# A Strand and Two Helices on TonB

Target, the energy transducer TonB from Prevotellaceae: MRTITTTSSQGKSLDEVEVISKDAIAPKFMGNQDFGAFLMWIGNHLEYPSGHENEDARVVVAFTISNEGTITDIQILQEPSNPQFGQQVVKLLKQCPRWAPGRLASGKPTDIRYTLPIRFSKTRK

Starting binder, a 69-residue miniprotein: GEKPRFSFDRAAWKEYAAESFLDFIKSKIGNEEEEEEELEDYRKIFEKQQEEFKKAIEEMEKEEEEEEE

Predicted complex (target, then binder):
């Protein structure tokens, strides 16, 4: 199997263009980090809504890793009646470092949708 | 030990993820840019997401148990 990747933006293709990708690839946080690193990043940077630290909550969010590796189309699928918990999640995701985008088996980058349930748990000392 | 203030709910993931991903797939097909034969690639990526999420949660739970010991 030979690999030659040449970018052609129009239907004029060179005979030498060959695509060797044989498997689809999921997006990767910060280019090369595991999904666990992304979850750790969230846990380290997410903030409780001010004045609500004594409340438990769950936010289920969906978002797209674009074909350029950025987070777009953030949608709250489930949240408590207090919208501030979801607002903290959206605020954080807008600050997310760039990802390596997902790729189809052809090697073409693609948008990919993620769903992430985040639980806020009050802490006792 | 102390429990983390934020965690990631495995059961809720199972409840919402498949439907959200299917809605996304319908959008990709409707854009005419994605061929129907690429559906298998998207299914494989979703399976990888499931494995990634499961693995990440299991490792976080394992580390919490070790800290409590």
């Amino acid at each position: 199997m030979r690999t030659i990747t040449t970018t052609s933006s129009q239907g004029k293709s060179l005979d030498e263009v060959e695509v060797i990708s044989k498997d689809a690839i999921a997006p990767k946080f910060m280019g090369n980090q595991d999904f666990g690193a992304f979850l750790m990043w969230i846990g380290n940077h997410l903030e409780y809504p001010s004045g609500h630290e004594n409340e438990d909550a769950r936010v289920v969010v969906a978002f797209t890793i674009s074909n350029e590796g950025t987070i777009t189309d953030i949608q709250i699928l489930q949240e408590p009646s207090n919208p501030q918990f979801g607002q903290q999640v959206v605020k954080l995701l807008k600050q997310c470092p760039r990802w390596a985008p997902g790729r189809l088996a052809s090697g073409k980058p693609t948008d990919i949708r993620y769903t992430l349930p985040i639980r806020f748990s009050k802490t006792r000392k | 030990g102390e429990k983390p203030r934020f965690s990631f709910d495995r059961a809720a993931w199972k409840e919402y993820a498949a439907e959200s991903f299917l809605d996304f797939i319908k959008s990709k097909i409707g854009n005419e840019e994605e061929e129907e034969e690429e559906l298998e690639d998207y299914r494989k990526i979703f399976e990888k997401q499931q494995e990634e999420f499961k693995k990440a949660i299991e490792e976080m739970e394992k580390e919490e148990e070790e800290e409590e010991e």

All structures and binding effects described here were computed; none was measured.

## The site

The binder met the target with a short strand and two helices. Its strand (Arg5 to Phe8) made backbone hydrogen bonds with the target's Ser121 and Arg119. Phe6 sat over the target's Gly43, Leu46, Tyr48 and Phe120, while Phe8 faced Leu39, Ile42, Leu116 and Ile118. Helix 1 crossed the target's strands near Val60, Leu77 and Thr115. Helix 2 ran from Leu104 and Ala105, past Ala24 to Ala26, to Phe35, Leu39 and Met40.

Each design below changed three binder residues in the reference, the best binder so far.

## The strand and helix 1

The first design carried Ala12Lys, Tyr16Val and Asp41Leu. Together they were predicted to make binding much weaker, so the reference stayed as it was. Ala12 had packed on the target's Arg58 and Pro117; Lys12 brought a positive charge close to Arg58, a likely penalty. Val16 gave up Tyr16's contacts with Val60, Leu77 and Gln78 for Thr115 alone. Leu41 lost Asp41's hydrogen bond to the backbone of Ala105.

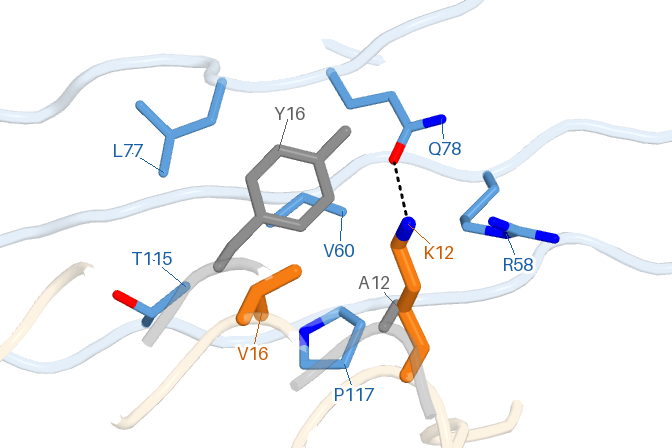
Ala12Lys and Tyr16Val near target residues Arg58, Val60, Leu77 and Pro117, with the old side chains gray, the new ones orange and the target's residues blue. Each close-up shows one of several predicted models, with close polar atoms joined by dashes; only those that persist from model to model count as bonds in the text.

The second design combined Phe8Met, Asp9Lys and Glu34Gln. For binding to the target, the set was predicted to be strongly detrimental, and the reference was kept. Met8 touched only Pro117, leaving the nonpolar group that Phe8 had covered. Asp9 had formed a salt bridge with the target's Arg119; Lys9 has the wrong charge for that partner, which probably hurt. Residue 34 made no steady contact before or after.

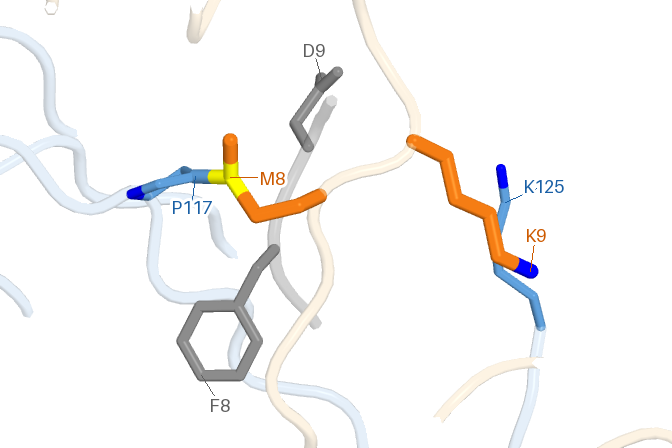
Phe8Met and Asp9Lys, with the old binder laid onto the new pose, near target residues Pro117 and Lys125.

The third design carried Arg5Tyr, Phe8Met and Lys48Asp. The trio was predicted to render the binder less potent at binding the target, and the reference did not change. Tyr5 kept the backbone pairing with Ser121 and added side-chain packing there. Met8 this time held Leu39, Ile42 and Ile118. Lys48 had paired with the target's Asp23; Asp48 could not, since both are negative, and this may explain part of the loss.

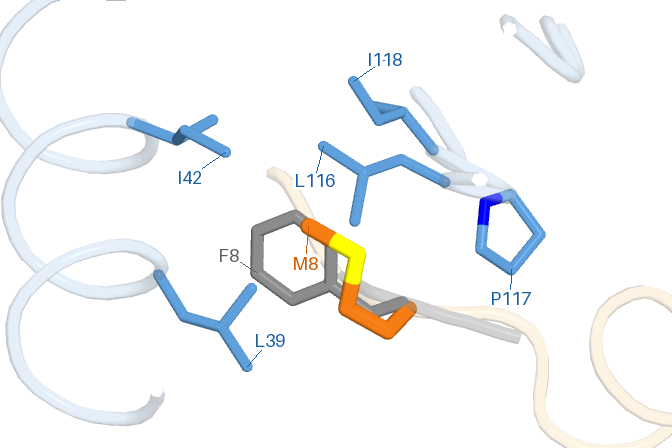
Phe8Met near target residues Leu39, Ile42, Leu116, Pro117 and Ile118.

The fourth design brought in Ala17Arg, Phe21Lys and Lys28Met. On this set, predicted binding suffered badly, and the reference stood. The binder shifted on the target. Phe21 had packed on Arg113 and Lys28 had formed a salt bridge with Asp111; neither replacement made a steady contact. Methionine has no charge to offer Asp111, a plausible part of the cost. Arg17 found no steady partner either.

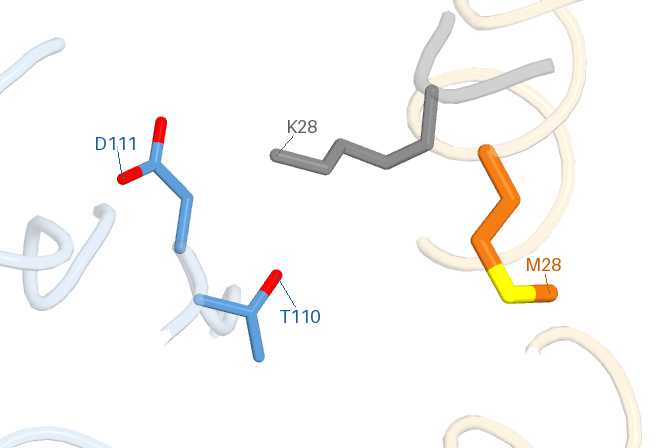
Lys28Met near target residues Thr110 and Asp111.

The fifth design tested Phe8Tyr, Tyr16Ala and Asp41Glu. Predicted call: worse, with the reference unchanged. Tyr8 gained a hydrogen bond to the backbone of Leu39 but no longer packed on Ile42 or Leu116. Ala16 only grazed Val60 and Thr115, probably because so small a side chain covers little. Glu41 kept every contact of Asp41, so the contacts give no reason to blame it.

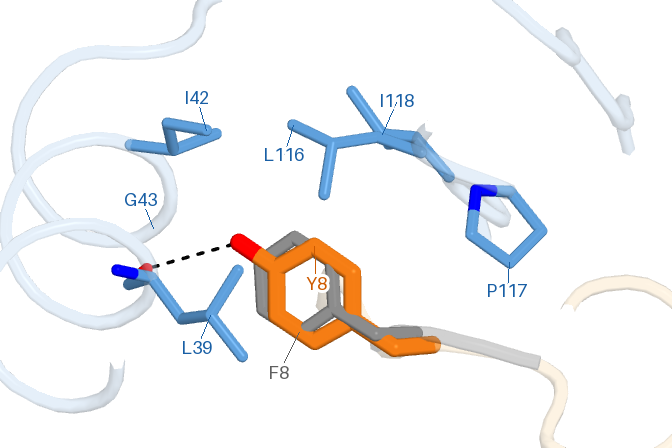
Phe8Tyr near target residues Leu39, Ile42, Leu116 and Ile118.

The sixth design joined Phe6Asn, Phe8Gly and Phe53Met. The set was predicted to make binding much weaker, so it was not carried forward. The pose moved, and the strand's backbone hydrogen bonds with Ser121 and Arg119 were lost. Asn6 just reached Arg58, and Gly8 touched nothing steadily. Removing two aromatic side chains from a nonpolar surface likely loosened the strand. Met53 still packed on Phe35 and Leu116.

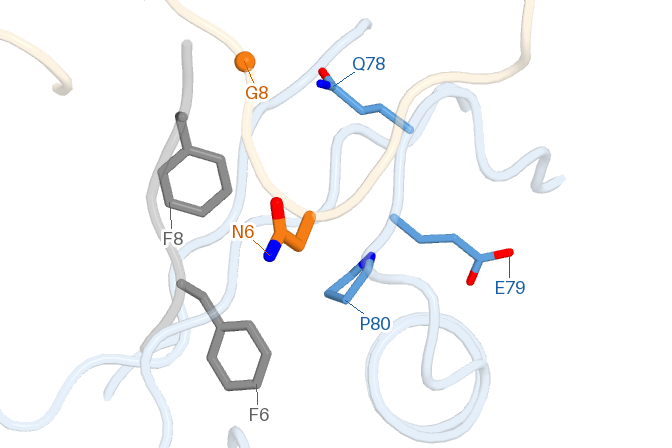
Phe6Asn and Phe8Gly, with the old binder laid onto the new pose, near target residues Gln78, Glu79 and Pro80.

## Helix 2 and its partners

The seventh design carried Arg5Tyr, Lys48Gln and Met60Tyr. For binding to the target, the combination was predicted to be beneficial, and it became the new reference. Tyr5 again kept its backbone pairing with Ser121 and packed there. Gln48 exchanged the salt bridge with Asp23 for hydrogen bonds to the backbones of Ala24 and Ala26, which an uncharged polar side chain can suit well. Tyr60 held Leu39 and Met40, as Met60 had. Tyr5 had also appeared in the losing third design, so it did not guarantee a gain.

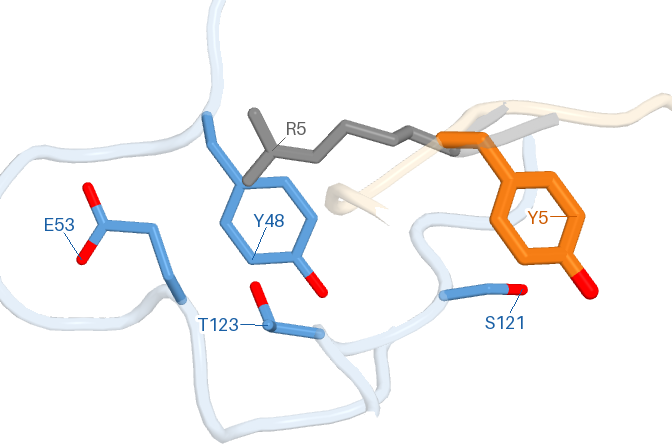
Arg5Tyr near target residues Tyr48, Glu53, Ser121 and Thr123.

The eighth design added Ser20Val, Glu63Tyr and Glu68Ala. They were predicted to render the binder more potent at binding the target, and all three were carried forward. Ser20 had hydrogen-bonded to Thr115; Val20 instead lay lightly against Ala62, Leu77, Arg113, Tyr114 and Thr115. Tyr63 stayed on Met40, where its nonpolar ring probably fits better than a charged glutamate. Residue 68 had no steady contact in either form.

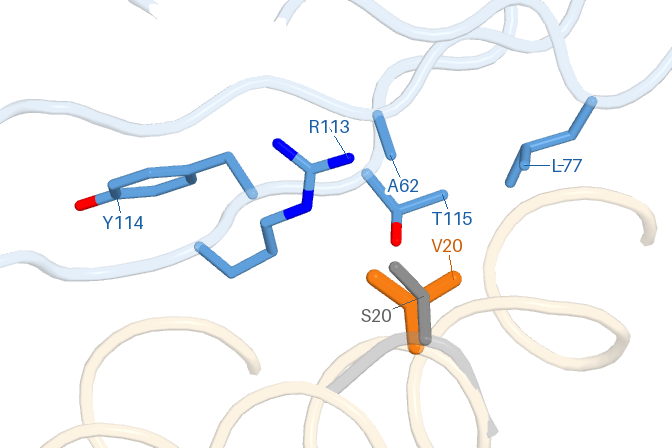
Ser20Val near target residues Ala62, Leu77, Arg113, Tyr114 and Thr115.

## Phe6 and the faces of the helices

The ninth design changed Phe6Tyr, Glu15Tyr and Ile57Phe. On this trio, predicted binding suffered, and the reference stayed. Tyr6 kept most of Phe6's packing and gained hydrogen bonds to the backbones of Leu46 and Tyr48. Tyr15 lost Glu15's light touch on Arg58, and Phe57 still only brushed Leu39. These contacts do not account for the loss.

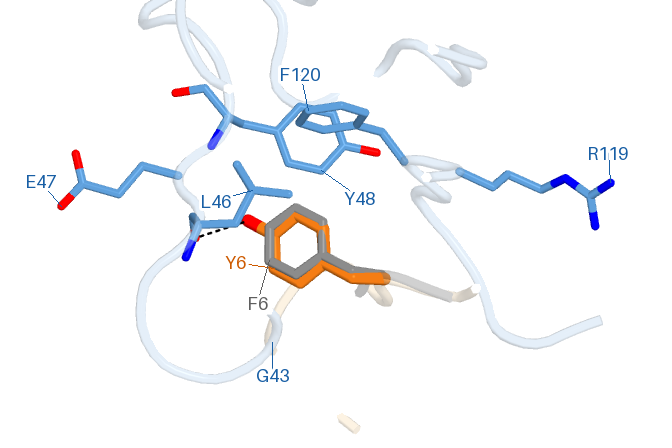
Phe6Tyr near target residues Gly43, Leu46, Glu47, Tyr48 and Phe120.

The tenth design contained Lys3Gly, Lys28Arg and Glu65Ala. Predicted call: about no difference, so the reference was retained. Arg28 preserved the salt bridge with Asp111, as expected when one positive side chain replaces another. Residue 3 barely reached Thr123 in both forms, and residue 65 had no steady contact.

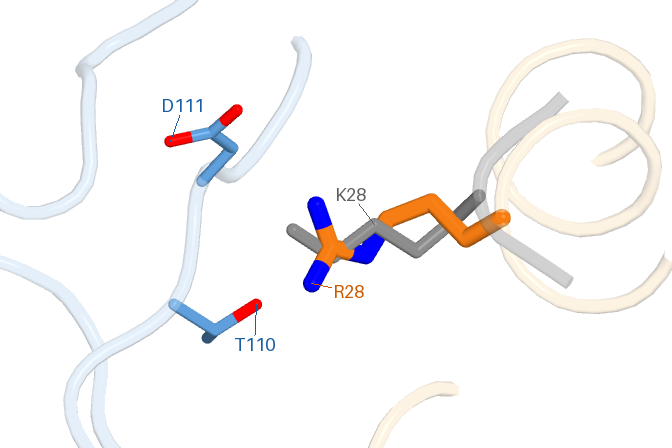
Lys28Arg near target residues Thr110 and Asp111.

The eleventh design introduced Phe21His, Gln49Glu and Phe53Val. Binding was predicted to be about the same, and none of the three was carried forward. In this reference Phe21 only grazed Ile112 and Arg113, so His21 had little to lose. Glu49 gave up the hydrogen bond to the backbone of Arg113 but stayed on Tyr114. Val53 kept Phe35 and let go of Pro117.

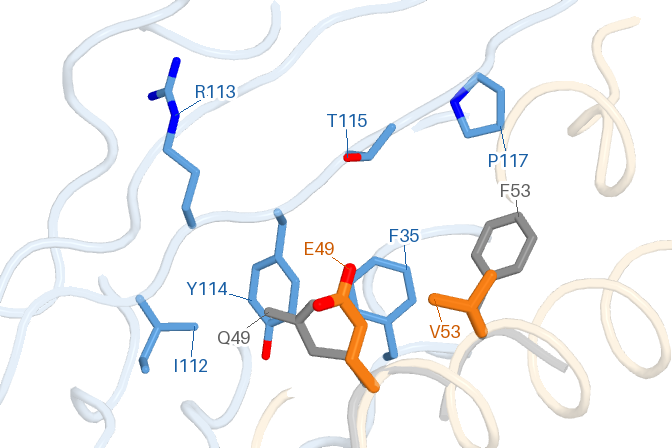
Gln49Glu and Phe53Val near target residues Phe35, Arg113, Tyr114 and Pro117.

The twelfth design paired Phe6Ile with Ser7Gly and Lys44Ser. For binding to the target, the set was predicted to be roughly neutral, leaving the reference in place. Ile6 still packed on Gly43, Leu46 and Phe120, a nonpolar match that may have softened the change. Gly7 kept the backbone pairing with Arg119. Ser44 lost Lys44's salt bridge with Asp23.

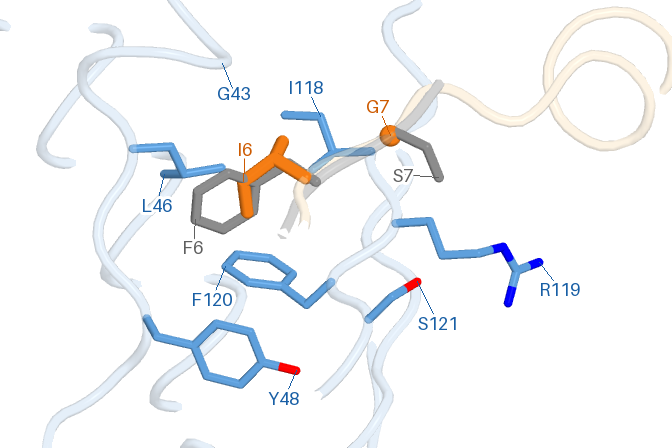
Phe6Ile and Ser7Gly near target residues Gly43, Leu46, Arg119 and Phe120.

The thirteenth design carried Glu2Gln, Glu52Asp and Phe53Leu. It was predicted to be neither clearly more nor less potent at binding the target, and the reference held. Gln2 moved from Arg124 to Thr123. The shorter Asp52 only brushed Phe35, whereas Leu53 still packed there, a nonpolar contact that probably helped limit the cost.

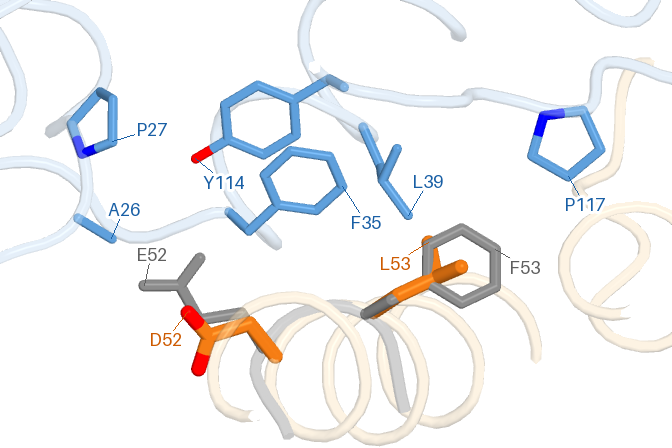
Phe53Leu and Glu52Asp near target residues Phe35, Tyr114 and Pro117.

## The strand against the helix faces

The fourteenth design brought together Tyr5Phe, Phe6Gly and Ala17Phe. On this set, predicted binding suffered badly, and the reference was kept. Phe5 retained the backbone pairing and spread over Ser121, Lys122, Thr123 and Arg124. Gly6, however, barely met Leu46 and Arg119; with no side chain, it probably left much of Phe6's nonpolar site uncovered. Phe17 packed on Thr115, and Asp9 lost its salt bridge with Arg119.

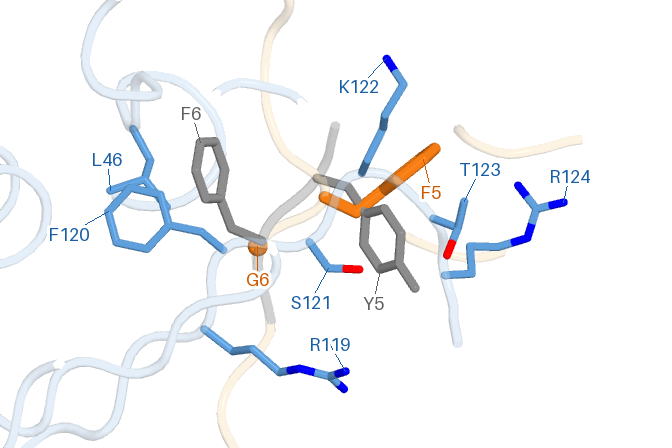
Tyr5Phe and Phe6Gly near target residues Leu46, Phe120, Ser121 and Lys122.

The fifteenth design swapped Phe6Leu, Phe8Ile and Ala56Phe. Predicted call: much worse, with no change to the reference. Leu6 left Leu46, Tyr48 and Phe120 for Ile42, Gly43 and Ile118, while Ile8 held only Pro117. Phe56 traded Phe35 for Gly36 and Met40. The strand's two smaller side chains likely covered less of the nonpolar surface.

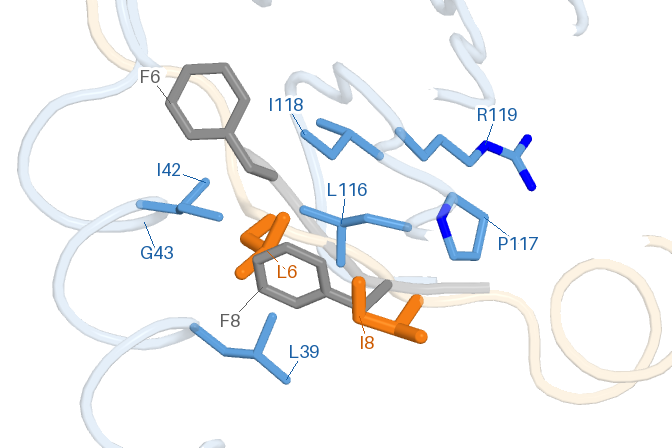
Phe6Leu and Phe8Ile near target residues Leu39, Ile42, Gly43, Pro117 and Ile118.

The sixteenth design held Lys3His, Phe8Tyr and Val20Ala. It was predicted to make binding much weaker, so the reference stayed. Tyr8 again hydrogen-bonded to the backbone of Leu39 and again lost Ile42. Ala20 touched only Thr115, its smaller side chain probably covering less than Val20. His3 brushed Thr123 just as Lys3 had.

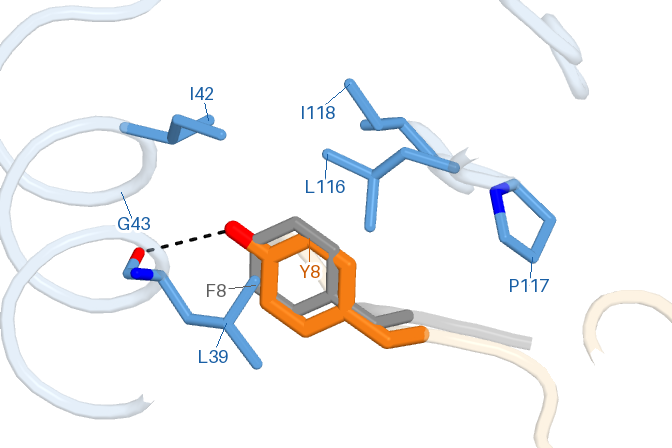
Phe8Tyr near target residues Leu39, Ile42, Leu116 and Ile118.

The seventeenth design tried Lys28Arg, Glu52Gln and Ile57Val. For binding to the target, the trio was predicted to be about neutral and was not adopted. Arg28 kept the salt bridge with Asp111 and added a hydrogen bond to Thr110. Gln52 stayed on Phe35 and gained one to Tyr114. Val57 still grazed Leu39. The extra hydrogen bonds brought no clear predicted gain.

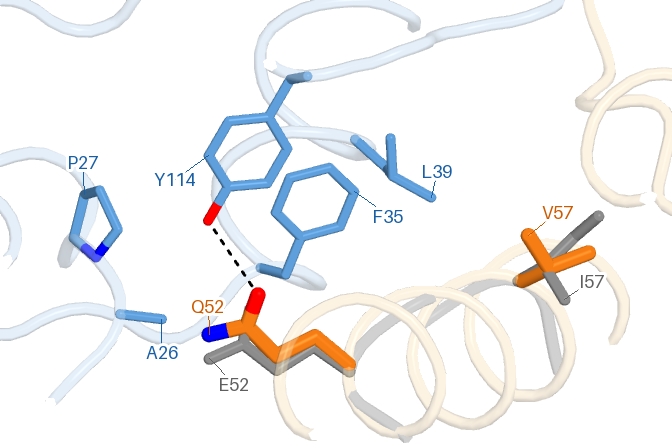
Glu52Gln and Ile57Val near target residues Phe35, Leu39 and Tyr114.

## The whole complex

The best design overall was the eighth, predicted to bind better than the start. It carried Arg5Tyr, Ser20Val, Lys48Gln, Met60Tyr, Glu63Tyr and Glu68Ala.

Final binder: GEKPYFSFDRAAWKEYAAEVFLDFIKSKIGNEEEEEEELEDYRKIFEQQQEEFKKAIEEYEKYEEEEAE

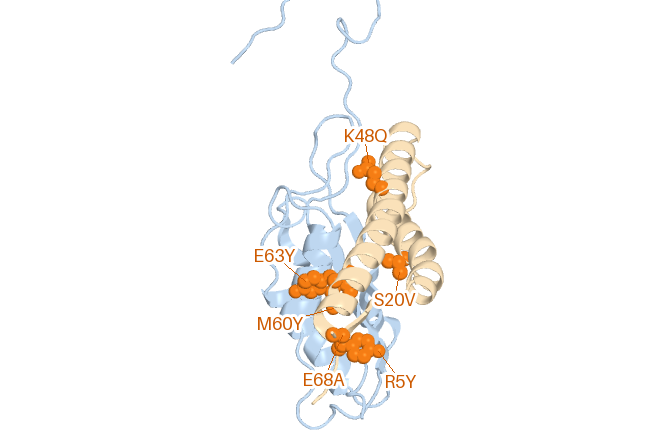
The whole final complex, with the target pale blue, the binder pale orange and the side chains that differ from the start shown as orange spheres.

## What this target wants from a binder

The predictions favored a strand that pairs with the target's Ser121 and Arg119 and carries phenylalanine at binder positions 6 and 8. At position 8, methionine, tyrosine, glycine and isoleucine all appeared only in losing sets, though never alone. Position 6 looked more flexible: isoleucine sat in a roughly neutral set, while asparagine, glycine, leucine and tyrosine sat in losing ones.

On helix 1, the predictions favored a large aromatic side chain at Tyr16, a small one at Ala12, and a positive charge at position 28 facing Asp111, where arginine served about as well as lysine. Valine at position 20 came with a gain, and alanine there with a loss, both in company.

On helix 2, glutamine at position 48 and tyrosines at 60 and 63 belonged to improving sets, but their separate shares are unknown. Phe53 tolerated valine or leucine in roughly neutral sets, and position 52 tolerated aspartate or glutamine.

The changes to avoid, as far as grouped mutations can show, were a positive charge beside the target's Arg58 or Arg119, a negative one at position 48 near Asp23, and small or polar replacements for Phe8. Added hydrogen bonds were no promise of better predicted binding, especially where nonpolar packing was given up to gain them.